The target is a GST C-terminal domain-containing protein from Alphaproteobacteria, and the sequence used here may be just one domain of it.

Target sequence: MNNGVYRAGFATTQQAYEDAFDQLFDALDTLEARLGRSRYLLGDRVTEADWRLFTTLVRFDAVYHGHFKTNLHRIEDYPNLSNYVRDLYQVAGVAETVSLWHIKQHYYVSQRTINPTQIVPKGGEPDFARAHDRDHVTLRAAG

The binder is a 77-residue minibinder, which starts as: GFEEFLRLYKKFAKKFGFEDLYEMTKPSLEMAYKYGPDYLSEEDFEMILAFLENVEESHPEYASEARKAIKILRKMR

Backbone model:
Amino acid sequence: MNNGVYRAGFATTQQAYEDAFDQLFDALDTLEARLGRSRYLLGDRVTEADWRLFTTLVRFDAVYHGHFKTNLHRIEDYPNLSNYVRDLYQVAGVAETVSLWHIKQHYYVSQRTINPTQIVPKGGEPDFARAHDRDHVTLRAAG
Amino acid sequence: GFEEFLRLYKKFAKKFGFEDLYEMTKPSLEMAYKYGPDYLSEEDFEMILAFLENVEESHPEYASEARKAIKILRKMR
């Protein structure tokens, strides 16, 4: 996942960009389908895998979509992925660790190879606090 | 080594319904083996590790093989 957005964003040829783009969205489609039948990546318990994926997904619409040109879809366009991000964001203590303002400033200002004007886009920020539907995803074996 | 890891990972993925994750992560694993650990993202590493640890914890009949696969995976970092 994360490698895919950076490979697209820092690609120096059209073919390298398109290959990374296609691989990224194939992976997102796979995860979207899986999260339709599993609340978390590996079942009914959150793992470190979920938190690693969260760090990419929380940045995607505000930064990667525009800055790295990974623009086929926003995460907000995926029913399961968007709700999954909101579910994790709303875990106690997590929202305090996420500042989209700071994240956008860091990427758009510091990565001048990609963004030489250092202009920070005004939009692209999902409302991570709005309600999610993840409680209804059927838990697999309860144990 | 790596061939044994892929064999075990694929076996468990088929057994436990995670073939989608195996197919998604296999290209990065092969690149990491051939060209170095930077080709294996933290996301993919943690996902594979969490899956194998679940196999180890939840399926005693596979715990020894799961531990073997985990050891090989950690050496790819």
């Amino acid at each position: 996942m994360n490698n895919g957005v950076y490979r697209a964003g820092f690609a120096t040829t059209q073919q390298a960009y398109e290959d990374a783009f296609d691989q990224l969205f194939d992976a997102l489609d796979t995860l979207e389908a899986r999260l339709g039948r599993s609340r978390y990546l590996l079942g009914d318990r959150v793992t470190e895998a979920d938190w690693r994926l969260f760090t990419t997904l929380v940045r995607f619409d505000a930064v990667y979509h525009g800055h790295f040109k990974t623009n086929l879809h926003r995460i907000e366009d995926y029913p399961n992925l968007s709700n999954y991000v909101r579910d994790l964001y709303q875990v106690a203590g997590v929202a305090e660790t996420v500042s989209l303002w700071h994240i956008k400033q860091h990427y758009y200002v510091s990565q001048r190879t990609i963004n030489p004007t250092q202009i920070v886009p005004k939009g692209g920020e999902p409302d991570f606090a709005r309600a999610h539907d993840r409680d209804h995803v059927t838990l697999r074996a309860a144990g | 080594g790596f061939e044994e890891f892929l064999r075990l990972y694929k076996k468990f993925a088929k057994k436990f319904g995670f073939e989608d994750l195996y197919e998604m992560t296999k290209p990065s694993l092969e690149m990491a083996y051939k060209y170095g650990p930077d080709y294996l993202s933290e996301e993919d590493f943690e996902m594979i590790l969490a899956f194998l640890e679940n196999v180890e914890e939840s399926h005693p009949e596979y715990a020894s093989e799961a531990r073997k696969a985990i050891k090989i995976l950690r050496k790819m970092r």

The site on the target combines helical residues (N3, A27, T30, L31, R34, R37, E48, A49, R52, L53 and T56) with loop residues (M1, N2, L41, L42, G43 and T47). The binder meets it mainly through its second and third helices and the loop between them. All structures and effects here come from a structural model, so they are plausible predictions that no experiment has checked.

Each variant is compared with the reference, the best design so far, which is initially the starting sequence.

What does F51D do? F51, in the binder's third helix, rests against the target's L42.

Result: Predicted binding is much weaker, and the model finds no reliable placement for the binder. Aspartate probably fails because it removes a broad nonpolar surface and puts a charge beside a leucine.

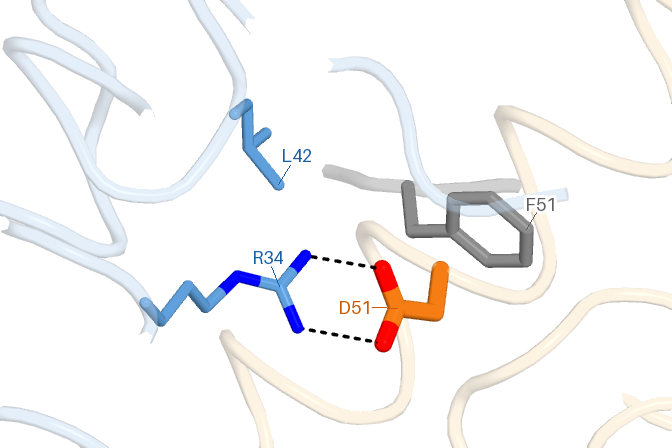
F51D near target R34 and L42, with the old side chain in gray, the new one in orange and target residues in blue. In every panel, a dashed line is a polar contact in that particular model; the description keeps to bonds found in a majority of the models.

How does F18Q fare? F18, in the binder's second helix, lies against the target's R34 and L42.

Result: The substitution is predicted to weaken binding, and the pose becomes uncertain. A flexible, polar glutamine likely cannot replace a flat ring against the leucine and the arginine's long side chain.

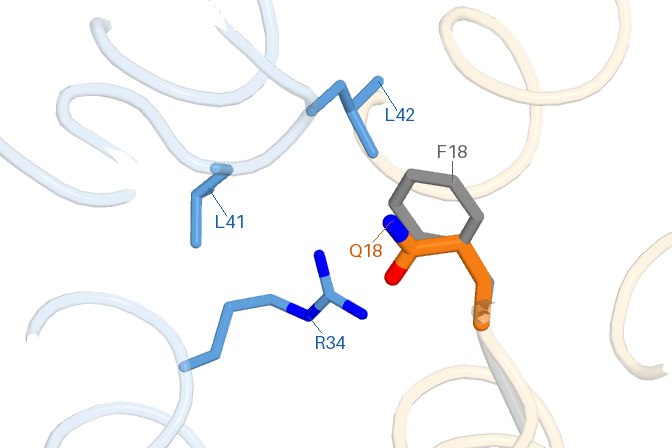
F18Q laid onto the reference pose, with target R34, L41 and L42.

What about F18L? This puts a branched hydrocarbon in place of the ring that meets target R34 and L42.

Result: The variant is predicted to bind worse, again without a dependable pose. Nonpolar character alone seems insufficient, which suggests that the ring's shape or reach matters.

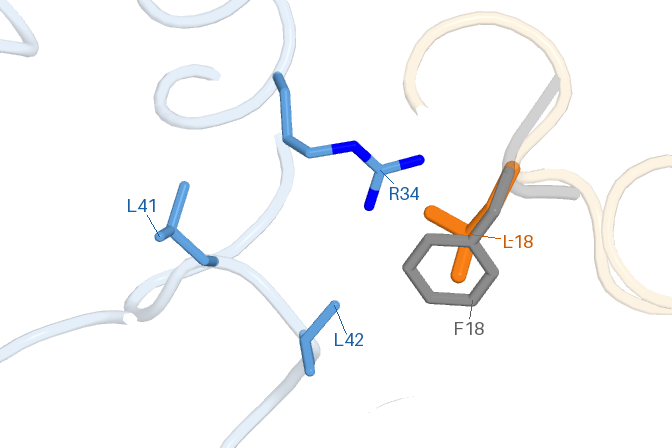
F18L superimposed on the reference pose, beside target R34, L41 and L42.

What happens with S41L? The binder's S41 sits in the connecting loop and touches the target's N3.

Result: Predicted binding is weaker, and no clear docking arrangement emerges. Leucine may be too bulky or too greasy for this polar spot.

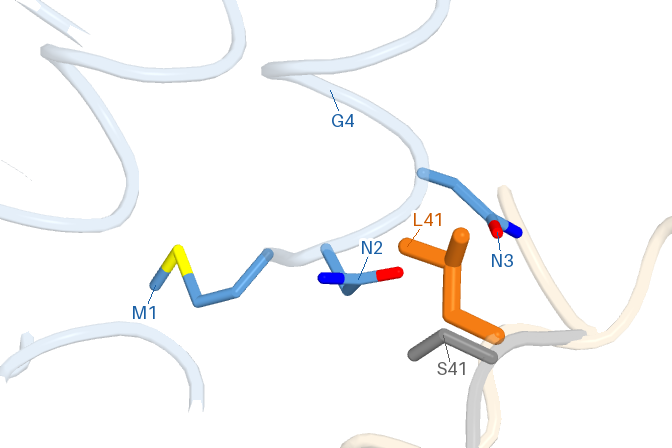
S41L laid onto the reference pose, with target M1, N2, N3 and G4.

How does E43Y affect the interface? E43, in the binder's third helix, hydrogen bonds to the target's T56 and to the backbone of M1 and N2. It also lies against M1, N2 and R52.

Result: This variant is predicted to bind worse, and the model cannot place it with confidence. A carboxylate can accept several hydrogen bonds at once, an arrangement that tyrosine's single hydroxyl is unlikely to reproduce.

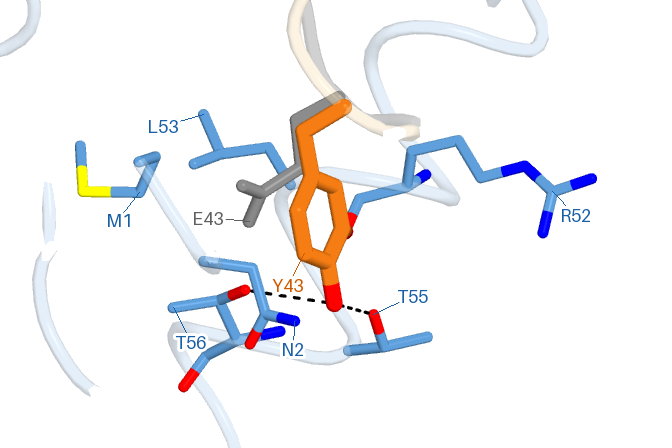
E43Y among target M1, N2, R52, L53, T55 and T56.

What does F18A do? It cuts the binder's ring beside target R34 and L42 down to a methyl group.

Result: Predicted binding is far weaker, with no trustworthy pose. The loss exceeds that with glutamine or leucine, probably because alanine leaves even more of the space unfilled.

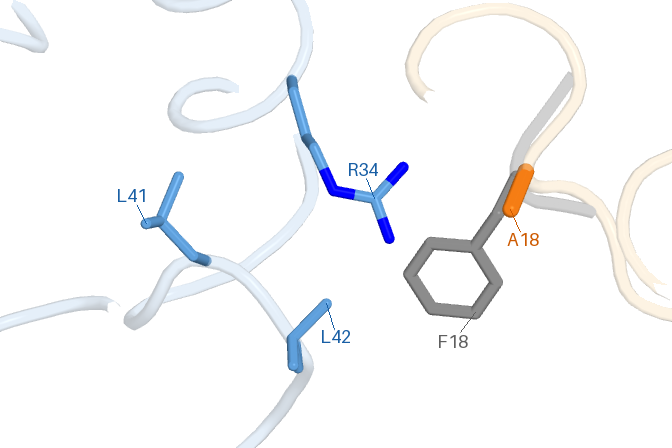
F18A with target R34, L41 and L42.

And F18Y? This adds a hydroxyl to the same ring, next to target R34 and L42.

Result: The substitution is predicted to strengthen binding, and it joins the reference. Y18 keeps both contacts and adds a hydrogen bond to the backbone of target L42. The position apparently wants an aromatic ring, and tyrosine supplies one while also reaching a polar partner.

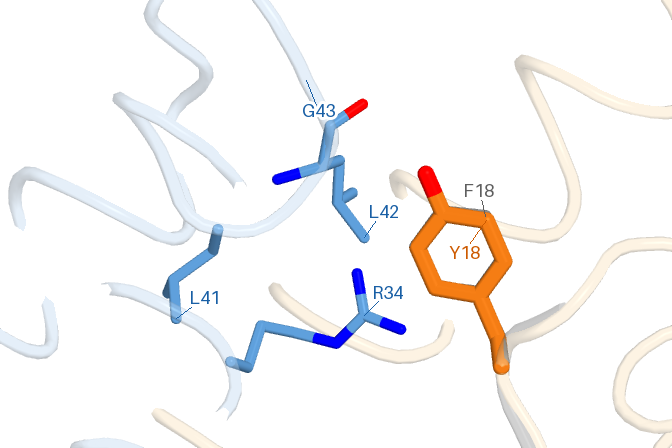
F18Y with target R34, L41, L42 and G43.

What comes of L40R? The binder's loop residue L40 only grazes the target's N3.

Result: Predicted binding is weaker. R40 makes a backbone hydrogen bond to N3, but binder D38 loses its own, S41 loses contact with N3, and E46 parts from target E48. The new bond seems to come at the cost of disturbing its surroundings.

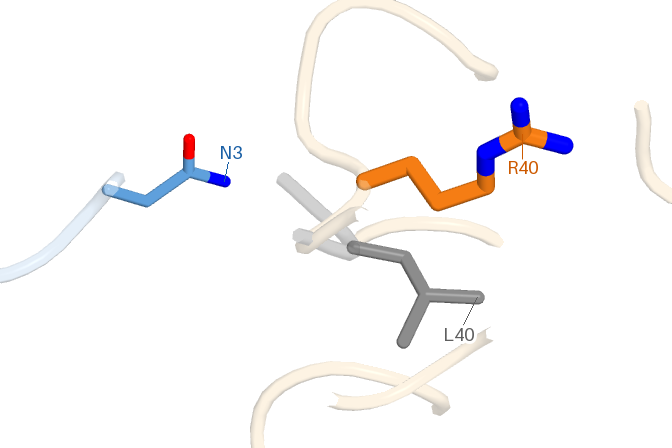
L40R beside target N3.

How about L40V? Here a shorter, branched side chain replaces the leucine that brushes target N3.

Result: The variant is predicted to bind worse. V40 has no consistent contact with the target, and the binder adopts a different pose. Together with L40R, this suggests that leucine helps shape the loop, though its slight target contact cannot explain the effect.

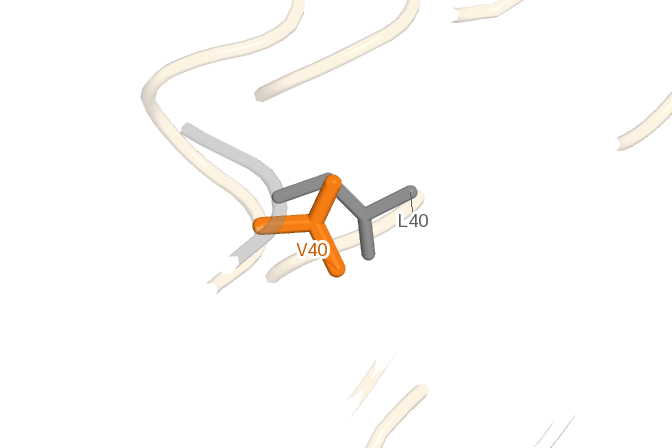
L40V, with the old binder laid onto the new pose and no target residue close enough to draw.

What does M47E do? M47, in the binder's third helix, sits against the target's A49.

Result: It is predicted to weaken binding sharply, leaving the pose unresolved. The likely cost is a charge pressed against a nonpolar surface that offers nothing to compensate for it.

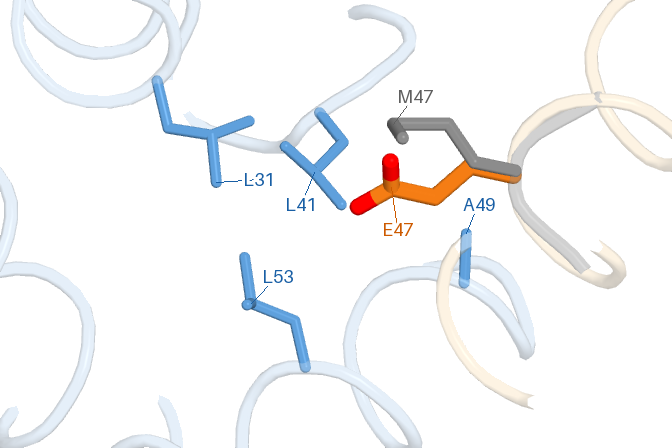
M47E laid onto the reference pose, with target L31, L41, A49 and L53.

How does A50V fare? A50, one turn farther along that binder helix, touches the target's T47.

Result: Predicted binding is stronger, so the reference now carries F18Y and A50V. V50 keeps the contact with T47 and also reaches target L42. Its extra methyl groups probably fill spare room beside the leucine that binder Y18 and F51 already touch.

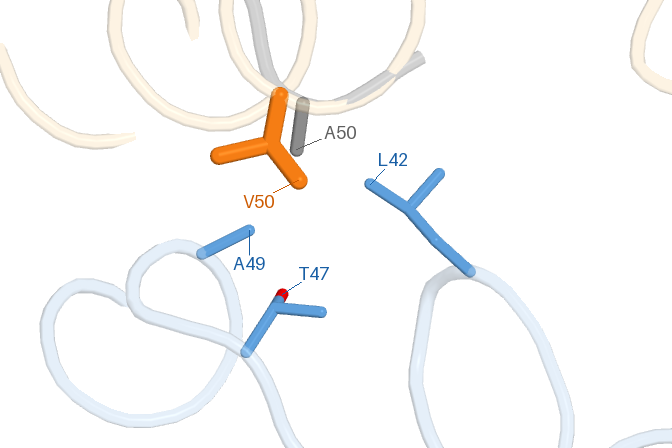
A50V with target L42, T47 and A49.

What happens with M24Y? M24, in the binder's second helix, nestles against the target's A27, T30 and L31.

Result: The variant is predicted to bind much worse. Y24 touches the same residues, so the contacts alone do not explain the loss. A rigid ring may fit this surface less comfortably than a flexible methionine.

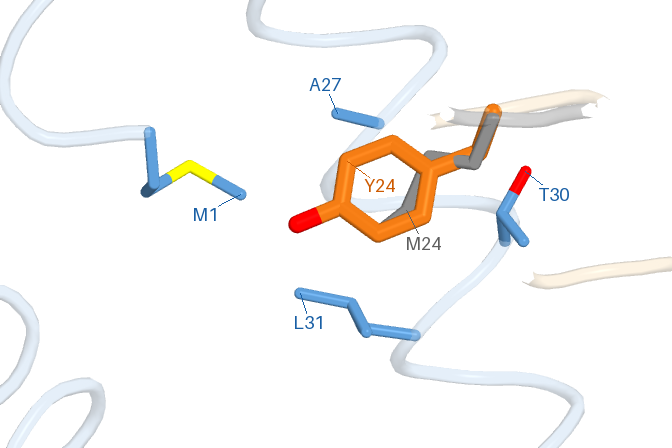
M24Y with target M1, A27, T30 and L31.

What about E46K? The binder's E46, in the third helix, lies against the target's E48 and R52, and lysine reverses its charge.

Result: Predicted binding falls steeply, and the model settles on no convincing pose. Repulsion from R52 may contribute, and a slender lysine may cover this charged surface poorly.

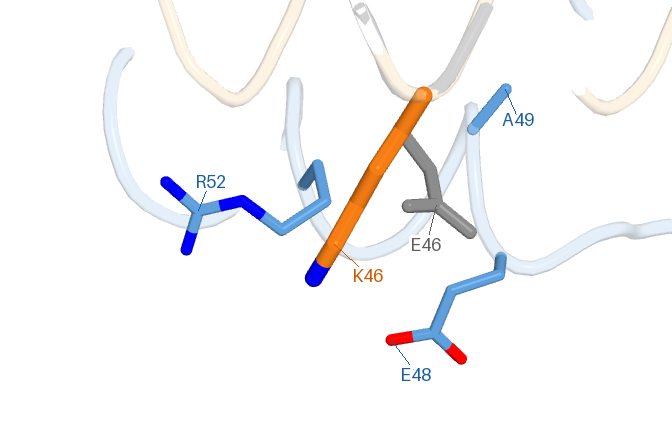
E46K laid onto the reference pose, with target E48, A49 and R52.

How does E46M compare? It replaces the glutamate beside target E48 and R52 with an uncharged, flexible chain.

Result: This substitution is predicted to weaken binding greatly. The pose shifts, and M46 meets target N3 and Y6 instead. Binder D38, S41 and E43 lose hydrogen bonds to target N3, M1 and N2, respectively. Methionine seems a poor partner for the charged pair, though the charge reversal in E46K is evidently not the only way to upset this position.

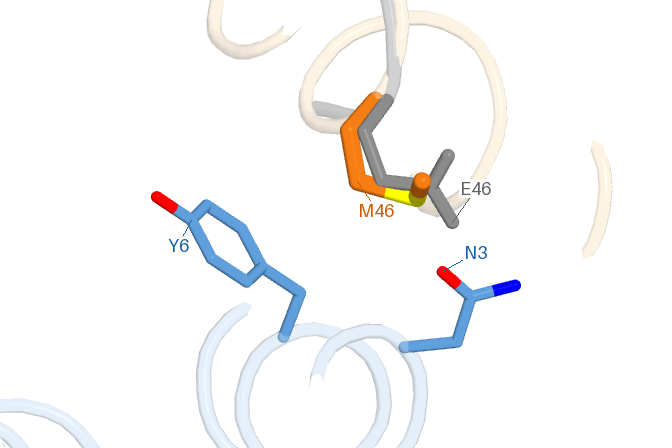
E46M with target N3 and Y6, the old binder laid onto the new pose.

What does M24A do? It shortens the binder side chain that meets target A27, T30 and L31.

Result: Predicted binding is far weaker, and the binder's placement is uncertain. Alanine probably leaves a gap. Since tyrosine also fares badly, this patch appears to need a close match in size and shape.

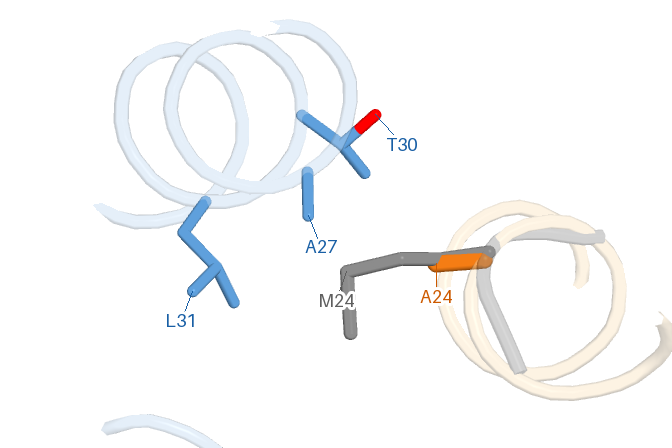
M24A superimposed on the reference pose, with target A27, T30 and L31.

What comes of E46Y? An aromatic ring takes the place of the binder glutamate against target E48 and R52.

Result: The variant is predicted to bind better and becomes the reference. Y46 keeps both contacts, and binder E42 gains a salt bridge with target R52. A negative charge at 46 is therefore not required. A flat ring with a polar tip may suit these charged side chains in a way that lysine and methionine do not, while leaving R52 free to pair with E42.

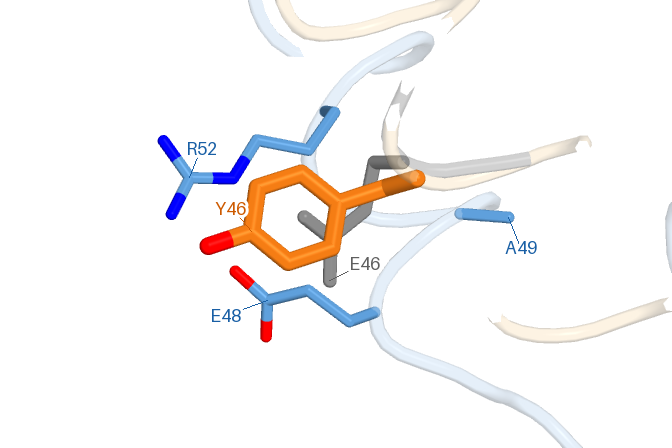
E46Y with target E48, A49 and R52.

The best design overall combines F18Y, A50V and E46Y. It is predicted to bind far better than the starting design, and its interface is modelled with confidence.

Final sequence: GFEEFLRLYKKFAKKFGYEDLYEMTKPSLEMAYKYGPDYLSEEDFYMILVFLENVEESHPEYASEARKAIKILRKMR

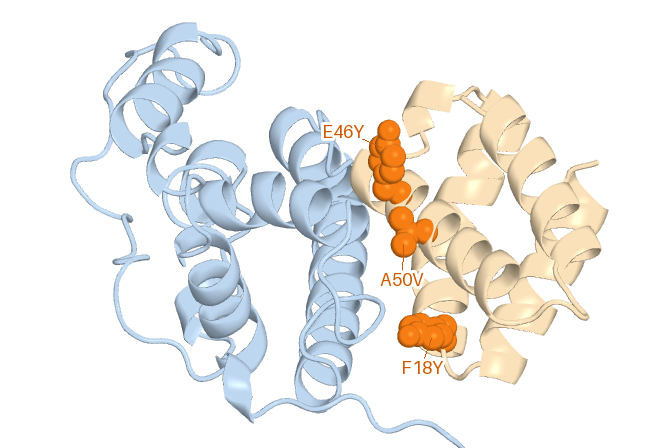
The final complex, with the target in pale blue, the binder in pale orange and the side chains that differ from the start as orange spheres.

For this target, the predictions favor a binder that surrounds L42 with well-fitted nonpolar surface. That means an aromatic ring at binder position 18, preferably tyrosine for its hydrogen bond to the target backbone, along with valine at 50 and phenylalanine at 51. Methionine is favored at binder 24, against target A27, T30 and L31. It is also worth keeping at 47, although it is not among the final model's steady contacts.

On the polar parts of the site, the predictions favor glutamate at binder 43 for the target's M1, N2 and T56, and tyrosine at 46 against E48 and R52. The final model also pairs binder E42 with target R52 and binder D20 with R34 and R37. Backbone hydrogen bonds link binder G17 to target R34, and binder D38 and Y39 to N3, though none of these supporting residues is tested by substitution.

The changes to avoid in the binder, by these predictions, are acidic residues at 47 or 51, loss of the ring at 18, a much smaller or bulkier residue at 24, tyrosine at 43, and lysine or methionine at 46. The loop's L40 and S41 also appear best left as they are.